The target is a DUF4224 domain-containing protein from Xanthomonadales.

Target sequence: MSIALTREEIADLTRCKLKAGQCAFLRKNGIRHYVDAHGWPVVTRAAVEGDHDQAQAPMRWKSNKAA

Starting nanobody, numbered sequentially: QVQLQESGGGLVQAGGSLRLSCAASGSDVIIIYMGWYRQAPGKEREFVAGILLKTSTSYADSVKGRFTISRDNAKNTVYLQMNSLKPEDTAVYYCAVRVLFLDPSISPRDRMKNYWGQGTQVTVSS

Folding the sequences together gives this model.
């Protein structure tokens, strides 16, 4: 039960295999992340799952219903 | 803009099976999450199953072991295989998709967006 995305998930999200490209993608798209001691990004599941102001449970969405 | 096409609902007898499909279409998007919710008459919409990116699946306790979610990434389509159906599974099932827009004209804060399908009726008779 991981709070953070796996390396594979980050590679899928950013479409980059290397840390520089991954970090550039995350910065460009405004995705909250941290950088570990070796320069690899760390991305929480909360950063990609949606609005977390009042979030208490993963996978519960408050719908953003577009007309 | 993202559009969702749901299919596969219908009427089935208890113990039967159905497979729901939801195809997401849109240009310059990454699909972060695809999943299914359901709403029975007089009840709130509830989570059924979801898949984050390509690998992290999750299920409501009431469907574990009976329902299987999967994703075809070449088609941006999520499937819900529903086996051993019970009358209490009767509901409108909604596809839910969270995307990241890659369009540089959109502010980074606004690039992640959620979409709901129109809903498909599943009715399980005894």
């Amino acid at each position: 039960m991981s709070i953070a995305l796996t390396r594979e998930e980050i590679a899928d999200l950013t479409r980059c295999k290397l840390k520089a490209g991954q970090c550039a993608f995350l910065r460009k798209n405004g995705i909250r992340h941290y950088v570990d001691a070796h320069g690899w990004p760390v991305v929480t599941r909360a950063a990609v799952e949606g609005d977390h102001d009042q979030a208490q449970a993963p996978m519960r969405w408050k719908s953003n219903k577009a007309a | 803009q993202v559009q969702l096409q749901e299919s596969g609902g219908g009427l089935v007898q208890a113990g039967g099976s159905l497979r729901l499909s939801c195809a997401a279409s849109g240009s310059d998007v990454i699909i972060i999450y695809m999943g299914w919710y359901r709403q029975a008459p007089g009840k709130e919409r509830e989570f059924v199953a979801g898949i984050l990116l390509k690998t992290s699946t999750s299920y409501a306790d009431s469907v574990k072991g009976r329902f299987t979610i999967s994703r075809d990434n070449a088609k941006n389509t999520v499937y819900l295989q529903m086996n051993s159906l019970k009358p209490e599974d009767t509901a409108v099932y909604y596809c839910a998709v969270r995307v990241l827009f890659l369009d540089p004209s959109i502010s980074p804060r606004d690039r992640m967006k959620n979409y709901w399908g129109q809903g498909t009726q599943v009715t399980v008779s005894s």

Every binding outcome here is a prediction from scoring a modelled interface, and no structure is measured.

## Round 1: Positions 53 and 55

We swap Leu53Met and Thr55Ile in the nanobody's CDR2, and computed binding goes down. Leu53 rests against the target's helical Glu9 and Leu13, while Thr55 hydrogen-bonds to that glutamate. Isoleucine has no hydroxyl to offer, a plausible cost, but the variant has no reliable pose to inspect.

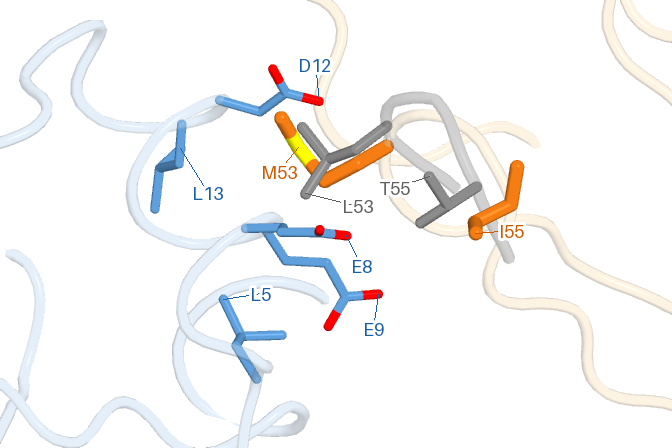
Leu53Met and Thr55Ile near target Glu9 and Leu13, with old side chains gray, new ones orange and target residues blue. In every panel, a dashed line is a polar contact in that particular model; the text counts only contacts that most of the models share.

## Round 2: Positions 102 and 114

Leu102Phe with Asn114Val, in CDR3, is inferior to the start by the score. The original residues lie against target Phe25 and Trp61, respectively. The variant's placement is too uncertain to show which swap matters.

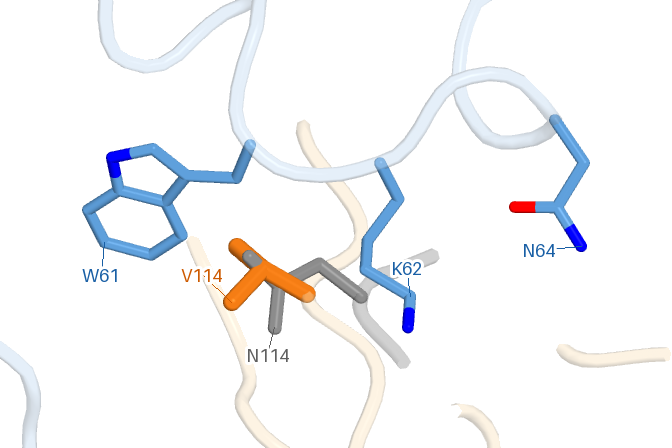
Asn114Val beside target Trp61, Lys62 and Asn64.

## Round 3: Positions 101 and 111

With Phe101Leu and Arg111Lys in CDR3, computed binding goes up, and this becomes the working design. Position 101 only grazes target Asn29 either way. Lys111 keeps arginine's hydrogen bond to Asn29 and also packs against it, giving up a bond to the backbone of target Lys28.

As the nanobody resettles, its Leu100 reaches target Ile31 and its Pro108 eases off Asn29. The added hydrophobic packing may help, though neither swap can be credited alone.

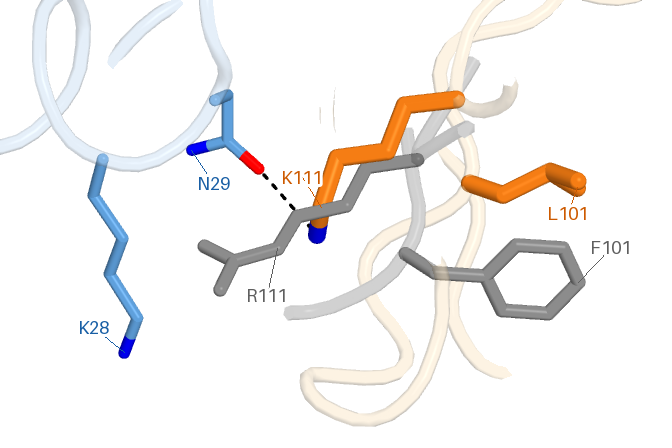
Arg111Lys and Phe101Leu with target Lys28 and Asn29.

## Round 4: Positions 98 and 115

Arg98Asn and Tyr115Thr, both in CDR3, are inferior by the score. Asn98 preserves the hydrogen bond to the backbone of target Val48 but loses arginine's contact with target Trp61. Position 115 stays peripheral. The pose moves, and binder Ile32 replaces Ile30 against target Leu13. Evidently, keeping that backbone bond is not enough.

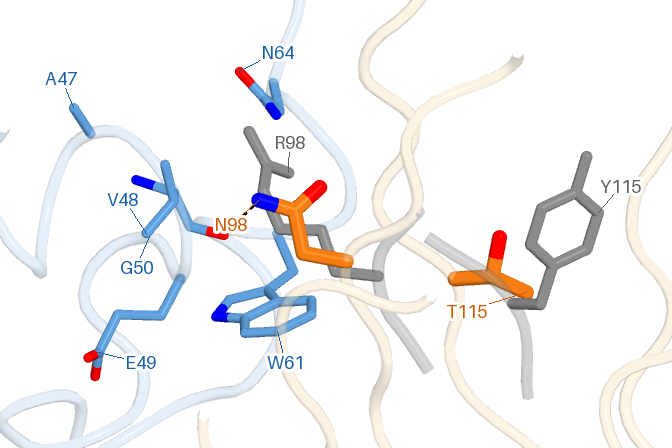
Arg98Asn and Tyr115Thr with target Val48, Glu49, Trp61 and Asn64.

## Round 5: Positions 30 and 112

Ile30Arg in CDR1 and Met112Gln in CDR3 are superior by the score, and both are kept. Arg30 still lies against target Arg15 and Phe25, and trades packing on target Leu13 for a hydrogen bond to its backbone. Gln112 exchanges methionine's contacts with target Ile31 and Val48 for a bond to the backbone of Ala47.

These bonds may outweigh both the nearby positive charge of Arg15 and the loss of packing on target Trp61 as the pose adjusts.

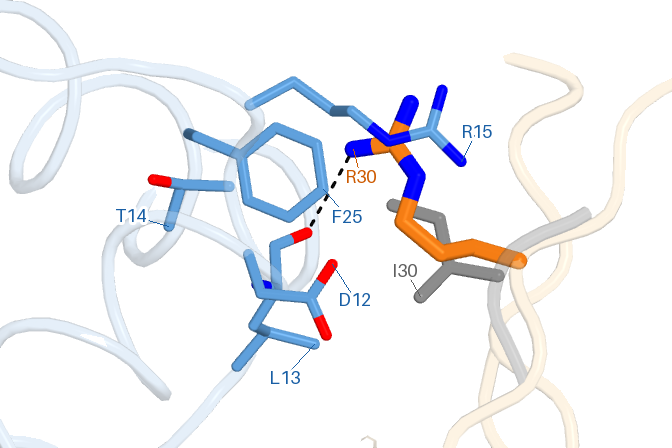
Ile30Arg beside target Leu13, Arg15 and Phe25.

## Round 6: Positions 98 and 111

Arg98Tyr and the reversion Lys111Arg send computed binding sharply down. No dependable pose emerges. Since the start accommodates Arg111, I suspect the rigid tyrosine ring, which may be unable to reproduce Arg98's fit along target Val48 and Glu49.

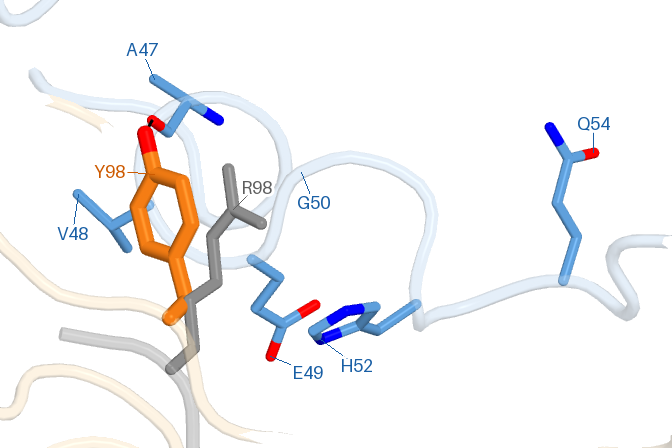
Arg98Tyr near target Val48, Glu49 and His52.

## Round 7: Positions 54 and 98

Pairing Lys54Arg in CDR2 with Arg98Leu gives a far inferior design by the score. Arg54 retains the salt bridge to target Asp12. Leu98, whose side chain cannot hydrogen-bond, leaves target Val48 and Glu49 for His52, and binder Leu52 also comes off Val48. That makes position 98 the likelier cause.

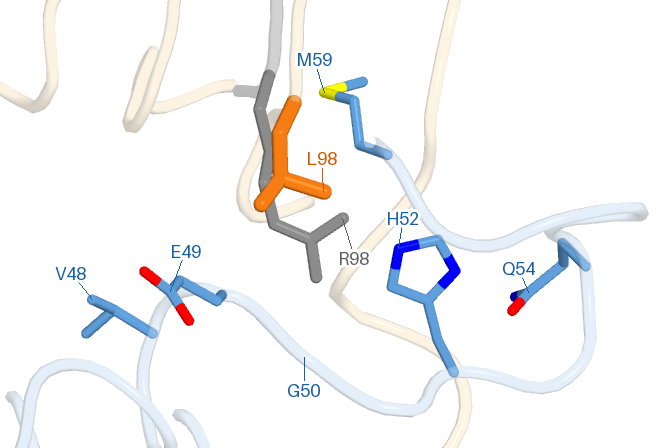
Arg98Leu with target Val48, Glu49 and His52.

## Round 8: Positions 112 and 114

Computed binding goes down with Gln112Met and Asn114Asp. Methionine regains contact with target Val48 but forfeits the backbone bond to Ala47, while position 114 touches target Met59 before and after. This fits a preference for glutamine at 112, although the new negative charge and an altered pose could also contribute.

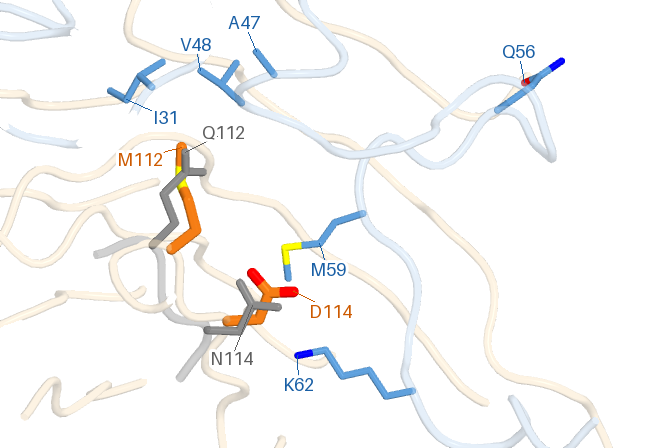
Gln112Met and Asn114Asp near target Ala47, Val48 and Met59.

## Round 9: Positions 100 and 108

The CDR3 swaps Leu100Ile and Pro108Glu are inferior by the score. Ile100 meets target Phe25, Asn29 and Ile31 just as leucine does, and Glu108 settles against target Gly30. The contacts do not explain the decline, though removing proline might loosen the loop.

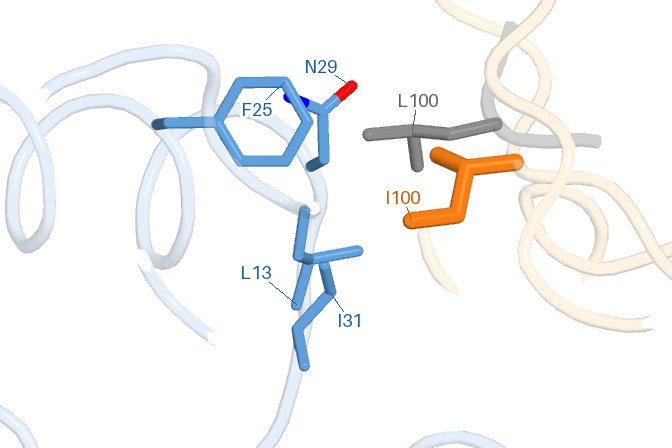
Leu100Ile against target Phe25, Asn29 and Ile31.

## Round 10: Positions 53 and 55

With Leu53Arg and Thr55Ile, computed binding goes down steeply. Arg53 forms a salt bridge to target Asp12 but abandons leucine's seat on Leu5, Glu9 and Leu13. Ile55 loses the hydrogen bond to target Glu9. An extra charge pair seems poor compensation for those losses.

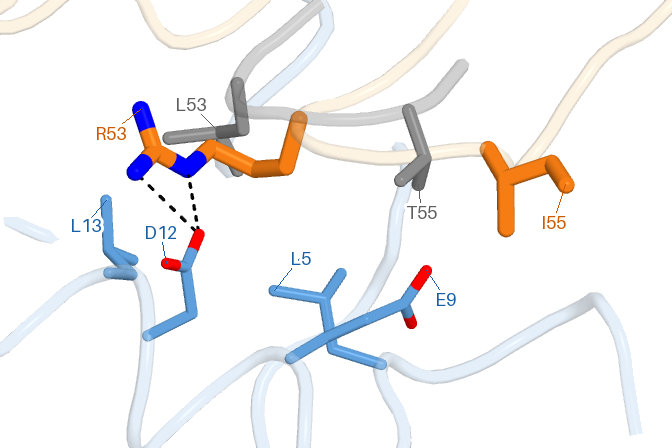
Leu53Arg and Thr55Ile with target Leu5, Glu9, Asp12 and Leu13.

## Round 11: Positions 100 and 111

Leu100Met plus Lys111Gly is far inferior by the score, and the variant cannot be placed with confidence. Glycine removes the side chain that holds target Asn29, while methionine puts a more flexible chain where leucine meets target Phe25 and Ile31. Either could unsettle CDR3.

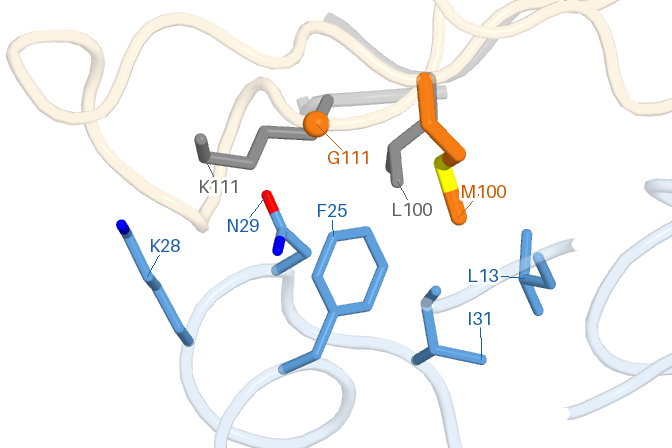
Leu100Met and Lys111Gly, laid onto the earlier design's pose, near target Phe25, Asn29 and Ile31.

## Round 12: Positions 32 and 33

Ile32Leu plus Tyr33Arg, in CDR1, is superior by the score and becomes the working design. Leu32 maintains the hydrophobic contact with target Val48. Tyr33 has no consistent partner by this stage, whereas Arg33 lies against target His52 in an adjusted pose. That new contact may explain the gain, but leucine's shape could matter too.

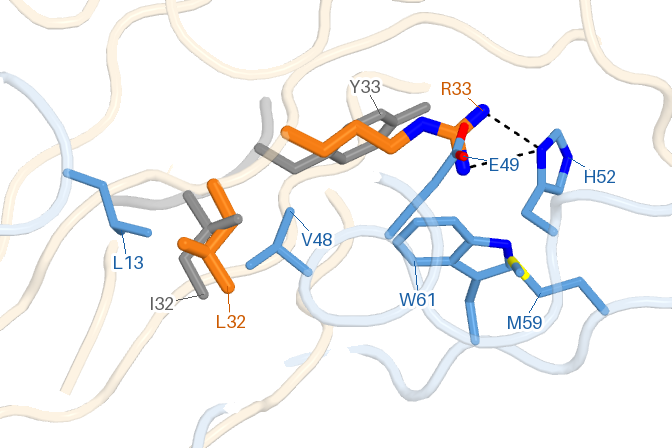
Ile32Leu and Tyr33Arg beside target Val48, Glu49 and His52.

## Round 13: Positions 100 and 115

Leu100Phe and Tyr115Ile take computed binding a long way down. Position 115 has no stable contact in either form. Phe100 loses target Phe25, binder Arg98 loses its bond to target Val48, and binder Lys111 stops packing against target Asn29. The ring may be too bulky for this site, displacing the neighbouring contacts.

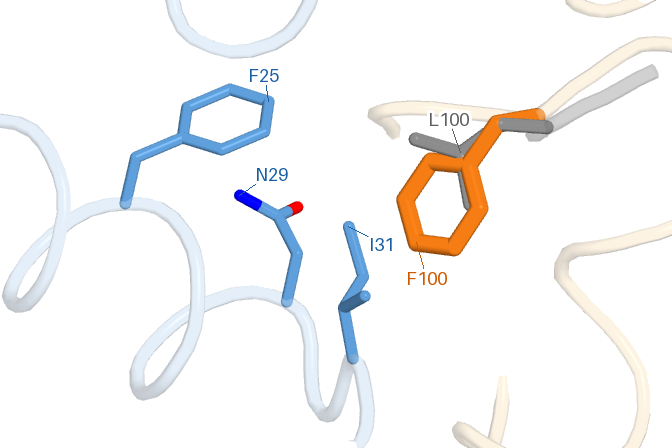
Leu100Phe with target Phe25, Asn29 and Ile31.

## Round 14: Positions 33 and 98

By the score, Arg33Met with Arg98Phe is far inferior. Met33 moves from target His52 to Trp61. Phe98 covers target Val48, Glu49 and Gly50 but makes no backbone hydrogen bond. Both swaps also remove positive charge near Glu49, so nonpolar packing appears a poor substitute here.

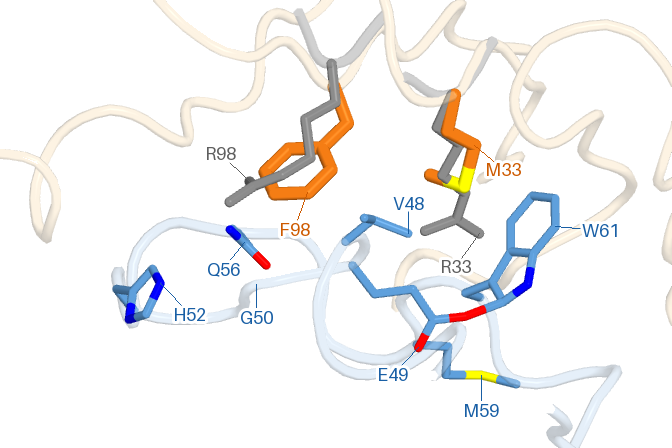
Arg98Phe and Arg33Met near target Val48, Glu49, His52 and Trp61.

## Round 15: Positions 54 and 102

Lys54Arg returns alongside Leu102His, and computed binding goes sharply down. This time Arg54 touches target Asp12 without a salt bridge. The more polar His102 fails to hold target Phe25, and binder Arg98 loses its backbone bond. Any of these losses could contribute.

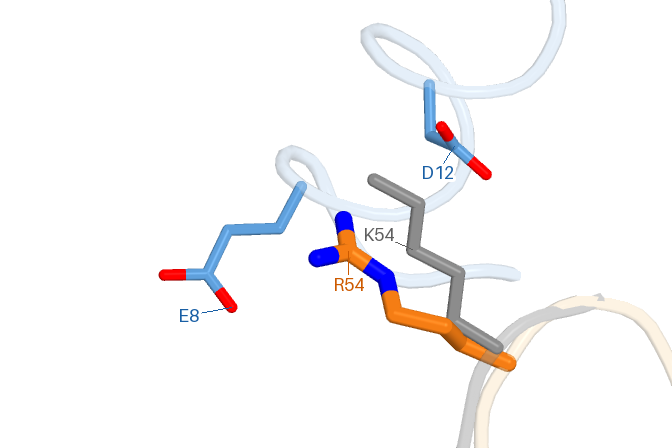
Lys54Arg beside target Glu8 and Asp12.

## Round 16: Positions 33 and 52

Arg33Trp and the CDR2 swap Leu52Val yield an inferior design by the score. Trp33 keeps target His52 and adds Glu49, but the shorter Val52 no longer reaches target Arg45 or Val48. Binder Arg98 again loses its backbone bond. Leucine's length may help seat the nanobody on this helix.

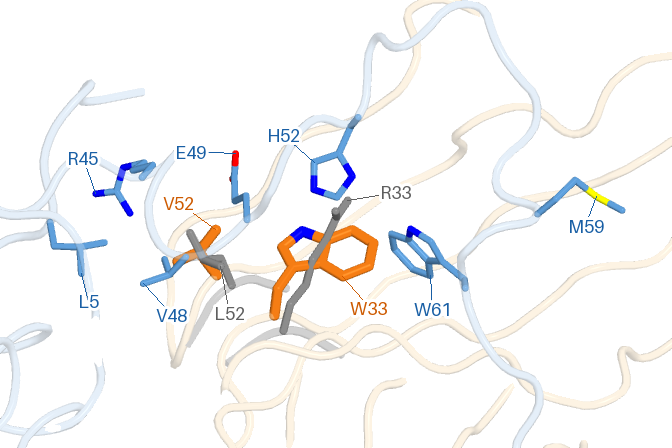
Leu52Val and Arg33Trp with target Arg45, Val48, Glu49 and His52.

## Round 17: Positions 30 and 32

After Arg30Lys and Leu32Glu, computed binding goes down heavily. Lys30 leaves target Phe25 and moves its backbone bond from target Leu13 to Asp12, gaining a salt bridge there. Glu32 still touches target Val48, but a carboxylate against a hydrophobic side chain probably pays a price for shedding water.

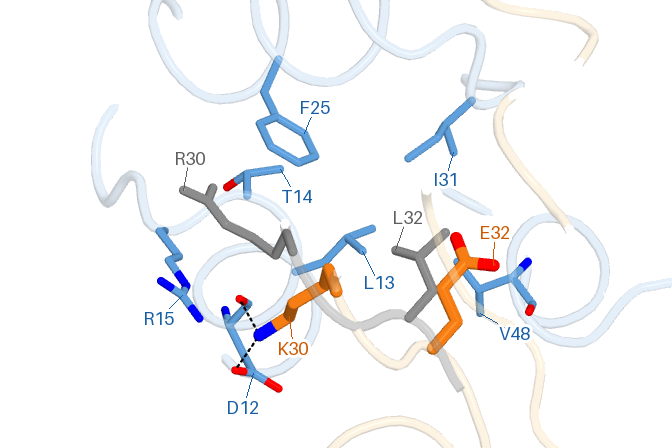
Arg30Lys and Leu32Glu near target Asp12, Leu13, Phe25 and Val48.

## The resulting design

The best design is the one from round 12, far superior to the start by the score, with a moderately confident predicted interface. It carries Ile30Arg, Ile32Leu, Tyr33Arg, Phe101Leu, Arg111Lys and Met112Gln.

Final sequence: QVQLQESGGGLVQAGGSLRLSCAASGSDVRILRMGWYRQAPGKEREFVAGILLKTSTSYADSVKGRFTISRDNAKNTVYLQMNSLKPEDTAVYYCAVRVLLLDPSISPRDKQKNYWGQGTQVTVSS

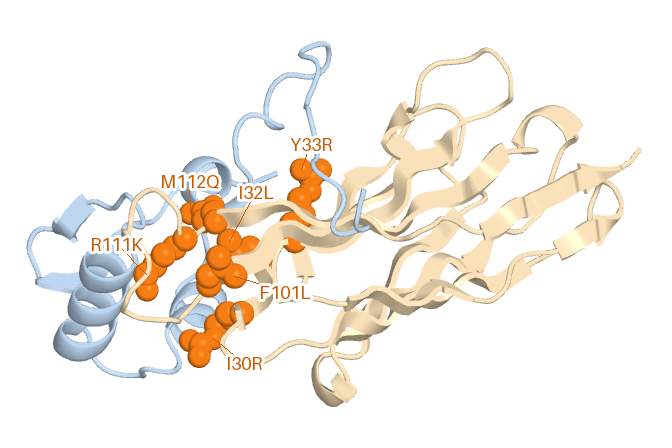
The final complex, with the target pale blue, the binder pale orange and side chains that differ from the start as orange spheres.

## What this target wants

Because the swaps come in pairs, individual preferences remain inferences. The predictions favor leucines on the target's hydrophobic surfaces: binder positions 32 and 52 at Val48, 53 at Leu5 and Leu13, 100 at Phe25 and Ile31, and 102 at Phe25.

Around these, they favor long polar side chains. Binder Arg30, Arg98 and Gln112 bond to the target backbone at Leu13, Val48 and Ala47, respectively. Binder Lys54 pairs with target Asp12, and Lys111 bonds to target Asn29. Binder Arg33 joins framework Tyr37 and Phe47 around target His52.

The predictions argue against replacing the binder's Arg98, reshaping Leu100, shortening Leu52, or putting charged or polar groups at 32, 53 and 102. They also disfavor giving up hydrophobic packing for another salt bridge to target Asp12.